Biochemist: The target is an HTH merR-type domain-containing protein from the Patescibacteria group, possibly just one domain of it: MTTQQEQEQYLRRGRLLNQLERGNSISETDSAWFLGINTKTLNSWFHSGLLSPGRVVTSGGRGLGLINYNAEQLARAAVIQGLKRTPRYTGDDIRAALREPGYLSHYRDLIPAELHQMLGLTDKIS

The starting design is a 69-residue minibinder: SNEEEKLKRKKLLKKLAQKLDDDDVKGGKRYGKRQIERSKKIPDPKEREKRYELALERAEVLEEVAEER

Predicted complex (target, then binder):
């Protein structure tokens, strides 16, 4: 990866986090990039209901098939990804885990640390 | 040299950051400050120093861009 690409990714990540901290949702493409998840995989989780229990806001009134994700939904997607990497963890196990109250706090180590403060998942903030 | 490469990196980041609107510059400053604080918590001393220096370098550039606005 070139030095220019590294600086561009740094600035992109900063912009996306700023939007999320303000309570805005970001695009599905940006969400996939932020999490390092394939966009089609993220889309599949949304349409299967694994990801959709939270609110998803379509952009700009042309929202046929457009999906935006807020910070809570990004954290949920990160938990799903981490649990799918767990050996012998079935889809039913994942669904059960996601139904537990406070699951974001329980699985906070699977969530990008950058999201912890805005979601109330950390004890100390520097 | 290391100083020559550092200057080259800073000039490139500044060029890219100058294209951002004011909201994105503010976001970059906030993200940069958080990266400095996170780097201090890295357990490995070698990685901590490397990440801290890079985070400082980037934060300085974003401050320069913001001050020029």
């Amino acid at each position: 990866m070139t030095t220019q690409q590294e600086q561009e990714q740094y600035l992109r990540r900063g912009r996306l986090l700023n939007q999320l901290e303000r309570g805005n949702s970001i695009s599905e493409t940006d969400s996939a990039w932020f999490l390092g998840i394939n966009t089609k995989t993220l889309n599949s989780w949304f349409h299967s209901g694994l990801l959709s229990p939270g609110r998803v806001v379509t952009s700009g009134g042309r929202g046929l098939g457009l999906i935006n994700y807020n910070a809570e939904q990004l954290a949920r997607a990160a938990v799903i990804q981490g649990l799918k990497r767990t050996p012998r963890y079935t889809g039913d196990d994942i669904r059960a885990a996601l139904r537990e109250p406070g699951y974001l706090s329980h699985y906070r180590d699977l969530i990008p640390a950058e999201l912890h403060q805005m979601l109330g998942l950390t004890d100390k903030i520097s | 040299s290391n100083e020559e490469e550092k200057l080259k990196r800073k000039k490139l980041l500044k060029k890219l950051a100058q294209k951002l609107d004011d909201d994105d510059v503010k976001g970059g400053k906030r993200y940069g400050k958080r990266q400095i604080e996170r780097s201090k918590k890295i357990p490995d001393p070698k990685e901590r120093e490397k990440r801290y220096e890079l985070a400082l370098e980037r934060a300085e550039v974003l401050e320069e861009v913001a001050e020029e606005r």

Where do they meet?

Structural biologist: Mainly along the target's helical stretch from Thr3 to Arg22, and near its Glu114. Binder helix 1 lies against the beginning of that stretch, helix 2 runs farther along it, and helix 3 adds Arg58. Every structure and binding outcome here is computed, not measured. Each round is compared with the reference, the best design so far.

Biochemist: Is the binder's p.Tyr31Gly variant predicted to retain less affinity than the starting design?

Structural biologist: Yes, far less. Tyr31, on helix 2, rests on target Tyr10, Arg13, Gly14 and Leu17. With glycine, no reliable complex emerges, probably because the ring's packing is gone and the helix is more flexible.

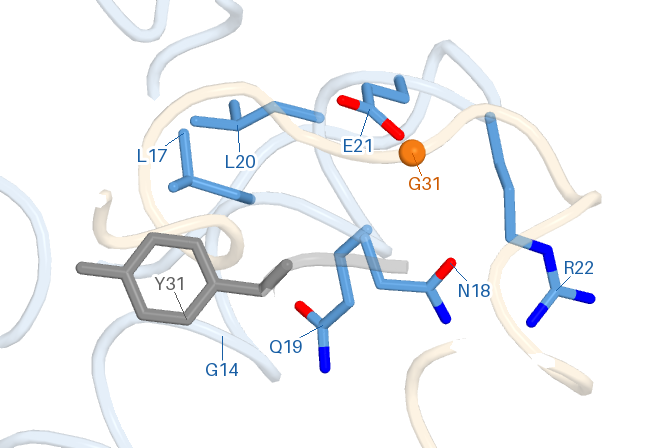
p.Tyr31Gly overlaid on the earlier pose near target Gly14 and Leu17, with the old side chain gray, the new residue orange and target residues blue. Dashes in these pictures mark polar contacts in a single prediction; a bond that most other predictions lack is treated as absent in the text.

Biochemist: Is p.Leu12Val predicted to bind better, worse or the same?

Structural biologist: Better. On helix 1, leucine touches target Thr3 and Gln4; valine keeps both and adds Gln7. The shorter side chain may let the helices sit closer. This becomes the reference.

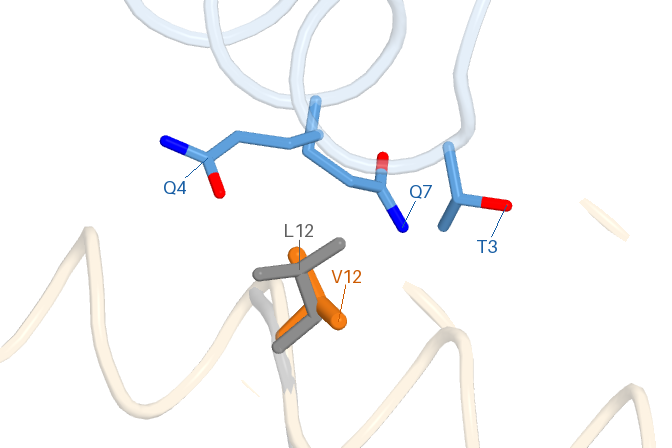
p.Leu12Val with target Thr3, Gln4 and Gln7.

Biochemist: Do p.Tyr31Phe and p.Leu62Met together make the modelled association less stable?

Structural biologist: No, more stable, and both are kept. Phenylalanine retains tyrosine's partners without the hydroxyl. On helix 3, methionine settles against target Leu11, which leucine only grazes. Binder Arg38 gains packing on target Glu114, while binder Asp23 loses a backbone hydrogen bond with target Asn18. Neither replacement can take sole credit.

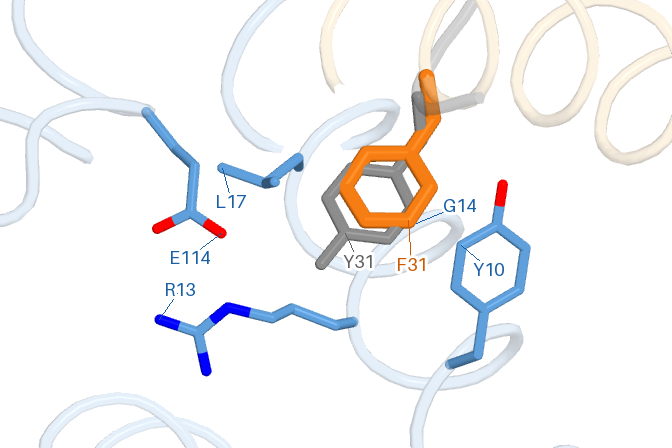
p.Tyr31Phe with target Tyr10, Arg13, Gly14 and Leu17.

Biochemist: Is the interaction likely to be reinforced by p.Phe31Val with p.Gln35Arg?

Structural biologist: No, likely undermined severely, with no dependable pose. Valine may be too short to replace the ring. Arginine also adds bulk and charge on helix 2, where glutamine just brushes target Tyr10 and Glu114, so the cause is unresolved.

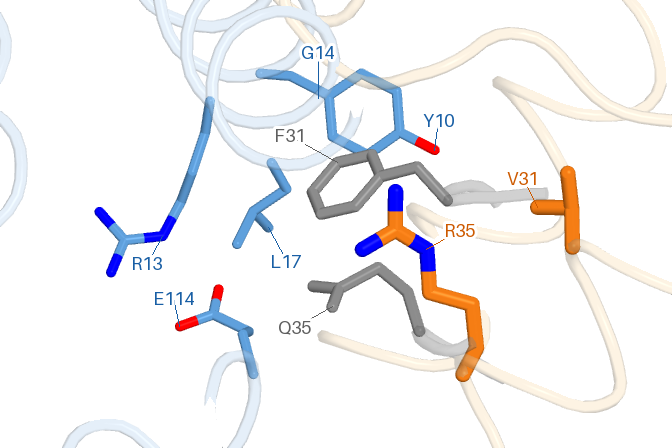
p.Phe31Val and p.Gln35Arg overlaid on the earlier pose near target Tyr10, Leu17 and Glu114.

Biochemist: Would p.Leu16Glu be expected to retain less affinity?

Structural biologist: Yes, much less, and the binder cannot be placed confidently. Leu16, on helix 1, lies against target Gln7 and Glu8. Trading that packing for an acid beside an acid may be more than this version of the interface can absorb.

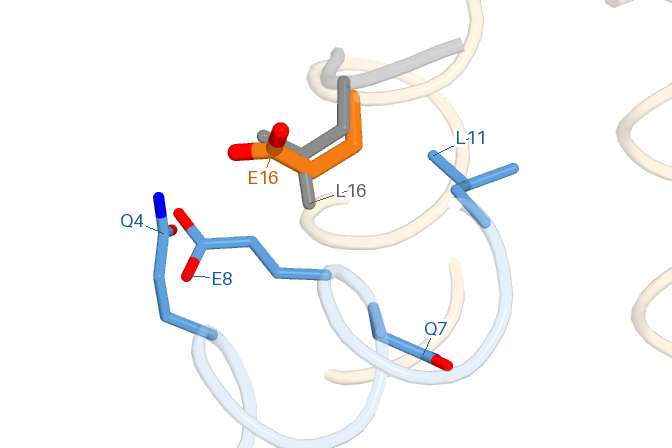
p.Leu16Glu overlaid on the earlier pose near target Gln7 and Glu8.

Biochemist: How does predicted binding compare with p.Gly28Val?

Structural biologist: It is better. Glycine, on helix 2, makes no lasting contact, whereas valine reaches target Leu11 and Gly14, plausibly filling a nonpolar gap. Binder Asp24 gains a salt bridge to target Arg15, although binder Met62 loses target Leu11. Val28 joins the reference.

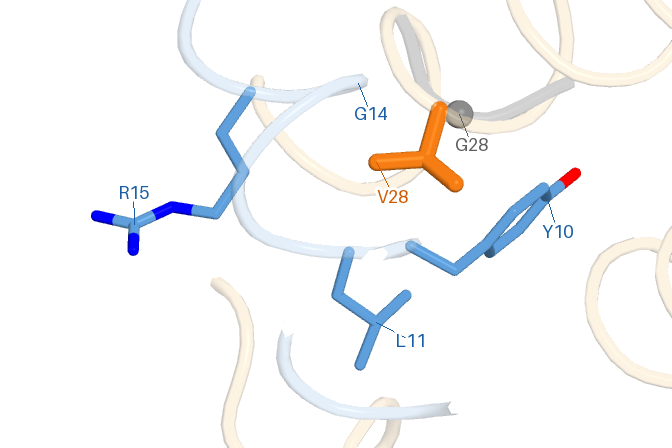
p.Gly28Val with target Tyr10, Leu11, Gly14 and Arg15.

Biochemist: Do p.Leu13Arg and p.Gly32Ala destabilize the predicted association?

Structural biologist: Yes, greatly, leaving no trustworthy pose. Leu13, on helix 1, covers target Gln7 and Leu11, an awkward place to bury a charge. Alanine might also crowd target Tyr10, which Gly32 on helix 2 skims.

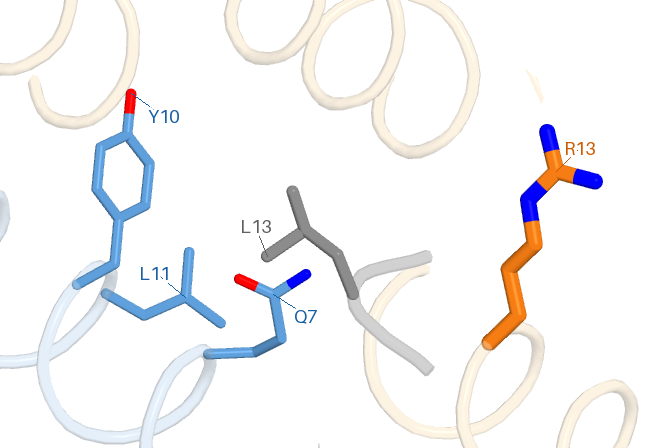
p.Leu13Arg overlaid on the earlier pose near target Gln7, Tyr10 and Leu11.

Biochemist: Is p.Leu16Glu likely to reinforce the interaction in the current reference?

Structural biologist: No, it likely leaves it about as is, and Leu16 stays. Glutamate gives up target Gln7 but packs against Gln4 and Glu8 and hydrogen-bonds to Gln4, perhaps offsetting repulsion from Glu8. Only Val28 distinguishes this from the earlier attempt, so firmer anchoring there may make the acid tolerable.

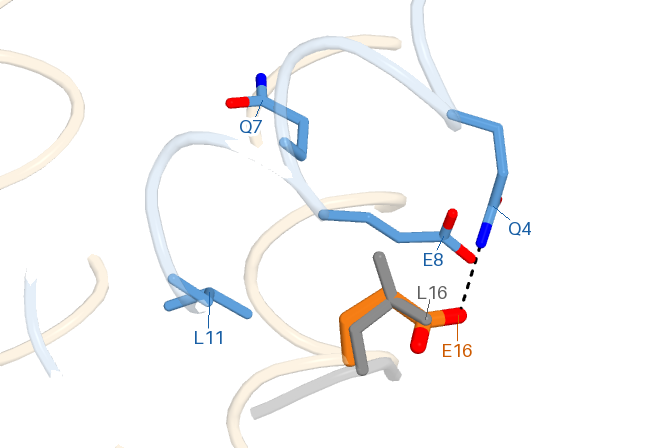
p.Leu16Glu with target Gln4, Gln7 and Glu8.

Biochemist: Does p.Val28Thr retain less predicted affinity?

Structural biologist: Yes, less. Valine's packing on target Leu11 and Gly14 gives way to glancing contact with Tyr10 and Leu11. Binder Leu16 picks up target Leu11, but the salt bridge from binder Asp24 disappears. Threonine has nearly valine's shape, which suggests this spot prefers a methyl to a hydroxyl.

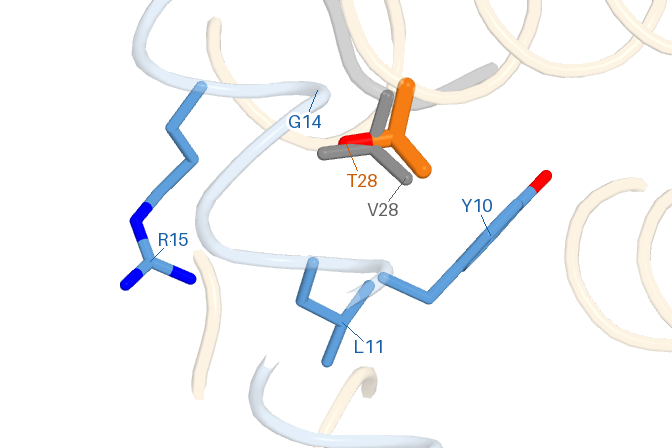
p.Val28Thr with target Tyr10, Leu11, Gly14 and Arg15.

Biochemist: Is p.Leu13Asn with p.Val28Glu expected to bind better, worse or the same?

Structural biologist: Far worse, with no convincing complex. Both original side chains contact target Leu11, and making them polar presumably strips its hydrophobic cover. Their separate costs are unknown.

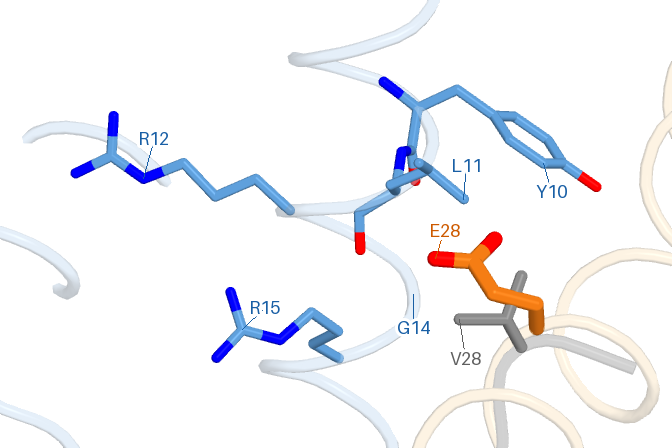
p.Val28Glu overlaid on the earlier pose near target Leu11, Gly14 and Arg15.

Biochemist: Do p.Lys29Leu and p.Gln35Lys make the computed association less stable?

Structural biologist: No, more stable, and both enter the reference. Neither new helix 2 residue contacts the target steadily, so direct contacts don't explain it. Elsewhere, binder Phe31 leaves target Tyr10, Arg13 and Gly14 and now lies on Leu17, Asn18, Glu21 and Met118. Binder Val28 gains target Tyr10, and binder Asp23 regains its backbone bond with target Asn18. The benefit may come from this resettling.

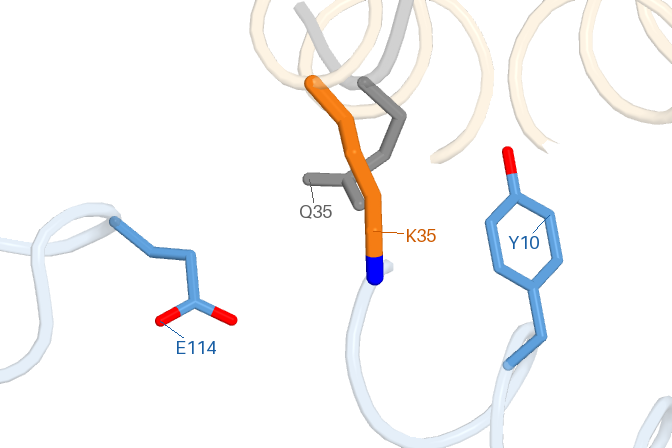
p.Gln35Lys with target Tyr10 and Glu114.

Biochemist: Are p.Arg30Met and p.Arg38Glu likely to reinforce the interaction?

Structural biologist: No, they likely undermine it. Both are on helix 2. Arg30 hydrogen-bonds to target Asn18 and forms a salt bridge with Glu21; methionine does neither. Position 38 only grazes target Glu114 either way, but now shares its charge. Binder Phe31 also slips back toward target Tyr10. Either replacement could be responsible.

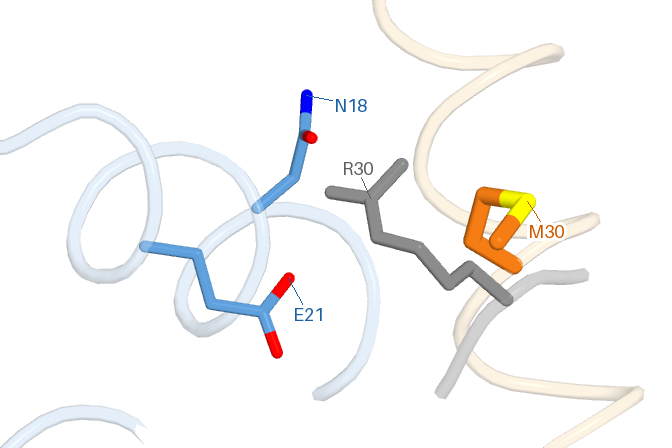
p.Arg30Met with target Asn18 and Glu21.

Biochemist: Is less affinity predicted for p.Val28Ala with p.Phe31Tyr?

Structural biologist: Yes, less. Valine nestles among target Tyr10, Leu11, Gly14 and Arg15, while alanine scarcely reaches Tyr10 and Leu11. Tyrosine takes the ring's earlier position, and binder Asp23 loses its hydrogen bonds with target Asn18. Reduced packing at 28 is a plausible cause, but it isn't isolated.

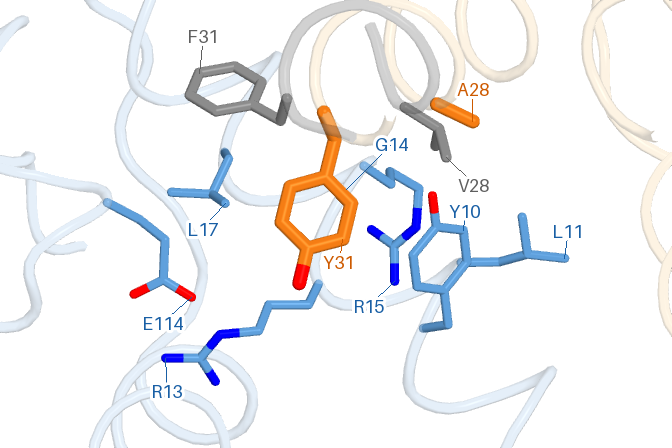
p.Val28Ala and p.Phe31Tyr with target Tyr10, Leu11, Gly14 and Leu17.

Biochemist: Is modelled binding better, worse or the same with p.Leu13Phe and p.Phe31Leu?

Structural biologist: Far worse. Phenylalanine at 13 keeps target Gln7 and Leu11 and adds Tyr10, but neighboring binder Val12 loses target Thr3 and Gln7. Leucine at 31 occupies the ring's earlier position, away from target Asn18, Glu21 and Met118. Both replacements are hydrophobic, so shape probably matters too.

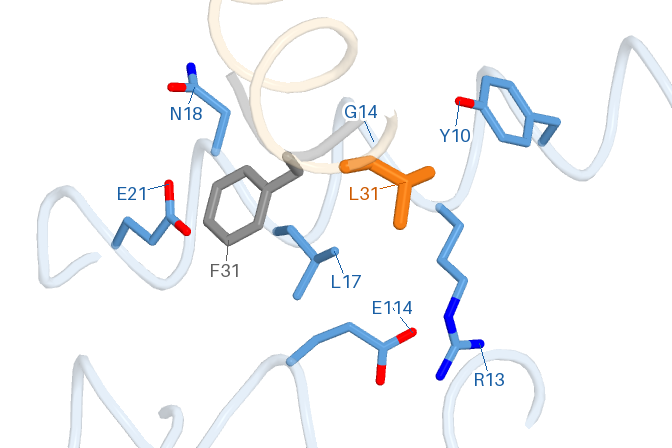
p.Phe31Leu with target Tyr10, Gly14, Leu17, Asn18 and Glu21.

Biochemist: Does p.Arg34Leu make the predicted association less stable?

Structural biologist: Yes, less stable. This helix 2 arginine forms a salt bridge with target Glu21. Leucine instead leans on target Glu114, and binder Phe31 withdraws from target Asn18, Glu21 and Met118. The new packing apparently cannot replace the charge pair.

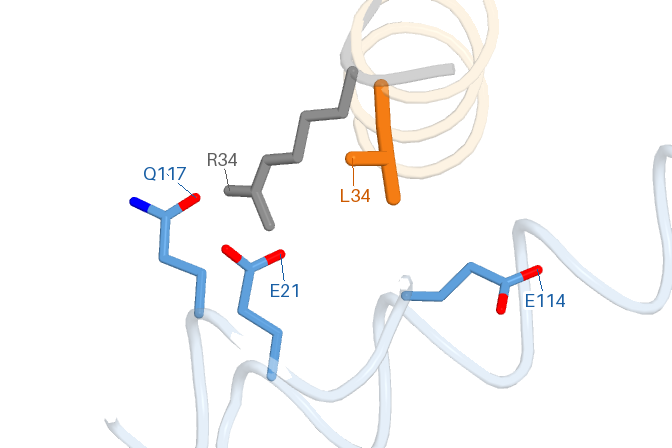
p.Arg34Leu with target Glu21, Glu114 and Gln117.

Biochemist: Is the interaction likely to be reinforced by p.Gly27Glu with p.Arg38Tyr?

Structural biologist: No, likely undermined badly. Both helix 2 positions go from marginal to definite contact. Glutamate packs against target Asn18 and Arg22, forming a salt bridge with the latter, while tyrosine lies on target Ala113 and Glu114 and hydrogen-bonds to Ala113's backbone. However, binder Asp23 and Phe31 both lose target Asn18. The added bulk may displace a better arrangement.

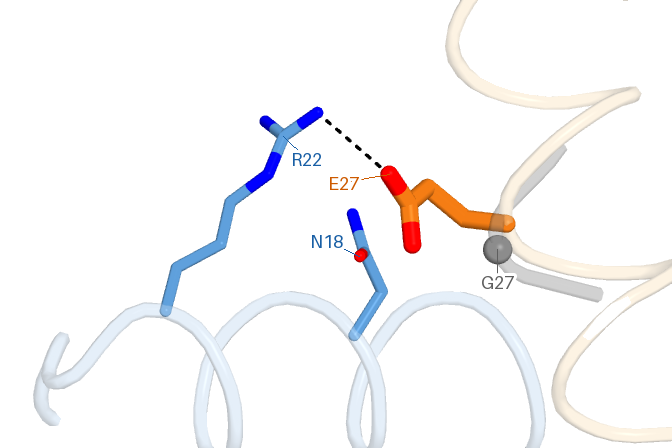
p.Gly27Glu with target Asn18 and Arg22.

Biochemist: Would p.Ala17Phe with p.Arg58Tyr be expected to retain less affinity?

Structural biologist: Yes, far less, and no reliable pose remains. Ala17, on helix 1, just reaches target Leu11, and a ring may not fit there. Arg58 hydrogen-bonds to target Gln7 and lies against Tyr10, a combination tyrosine may not reproduce.

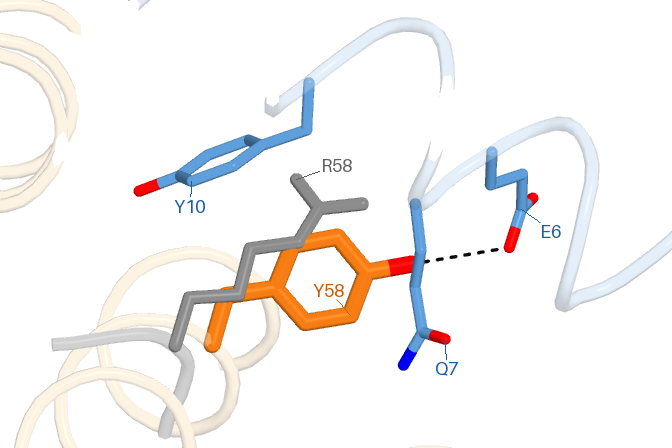
p.Arg58Tyr overlaid on the earlier pose near target Glu6, Gln7 and Tyr10.

Biochemist: Is p.Arg30His predicted to be better, worse or the same?

Structural biologist: About the same, so Arg30 stays. Histidine trades the salt bridge with target Glu21 for a hydrogen bond and drops target Asn18, with which binder Asp23 also loses its backbone bond. A polar link to Glu21 may be enough here.

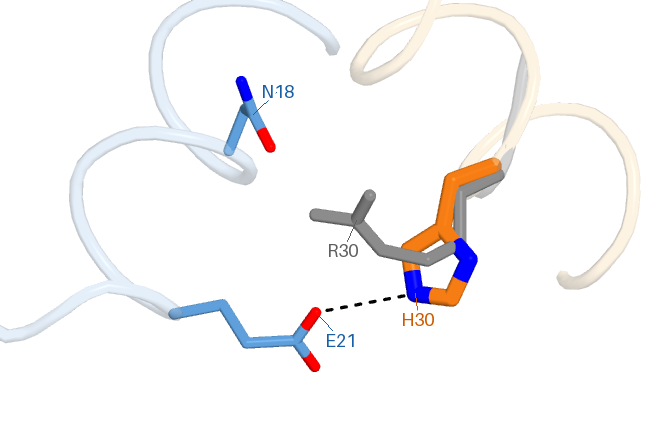
p.Arg30His with target Asn18 and Glu21.

Biochemist: Does p.Ala17Leu make the modelled association less stable?

Structural biologist: Yes, less stable. Leucine turns alanine's light touch on target Leu11 into real packing, and binder Leu16 joins in. But binder Asp23 loses its bonds with target Asn18, and binder Val28 loses target Tyr10. Extra bulk on helix 1 seems to unsettle helix 2.

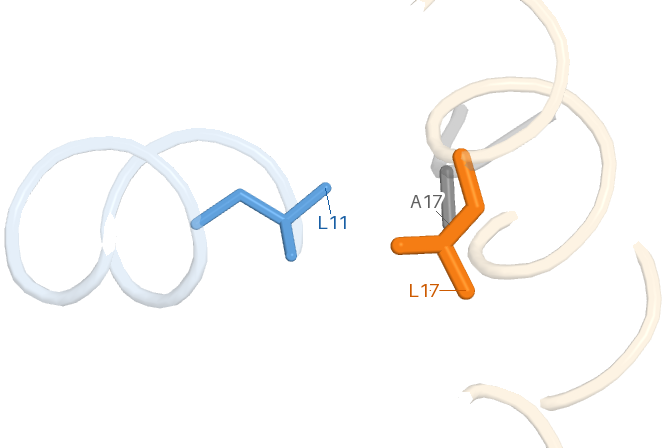
p.Ala17Leu with target Leu11.

Biochemist: Which design comes out best overall?

Structural biologist: The one carrying p.Leu12Val, p.Gly28Val, p.Lys29Leu, p.Tyr31Phe, p.Gln35Lys and p.Leu62Met. It is predicted to bind far better than the starting design, with a confidently modelled interface.

Its sequence is: SNEEEKLKRKKVLKKLAQKLDDDDVKGVLRFGKRKIERSKKIPDPKEREKRYELALERAEVMEEVAEER

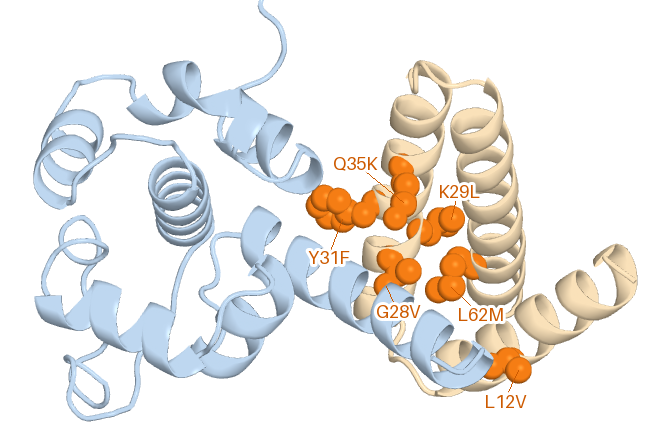
The whole final complex, with the target pale blue, the binder pale orange and side chains that differ from the start as orange spheres.

Biochemist: So what does this target want from a binder?

Structural biologist: The predictions favor well-fitted nonpolar side chains around target Leu11 and Gly14. Binder Val28 has the clearest support, with Leu13, Leu20 and Met62 also covering target Leu11. They favor valine over leucine at binder position 12, and an aromatic ring at 31, in the best design a phenylalanine against target Leu17 and Met118.

Polar contacts frame that core. The models favor binder Arg34 pairing with target Glu21, and arginine or histidine at 30 reaching the same residue. The best design also links binder Asp23 to target Asn18 and Arg22, binder Asp24 to target Arg15, and binder Arg9 and Arg58 to target Gln7.

The predictions argue against glycine at binder position 31, polar side chains at 28 and extra bulk at 17, while glutamate at 16 is at best neutral. Replacing Leu13, putting valine or leucine at 31, or enlarging Gly27 also looks risky, though that evidence comes only from paired replacements. Added contacts are not favored when they cost existing ones along helix 2.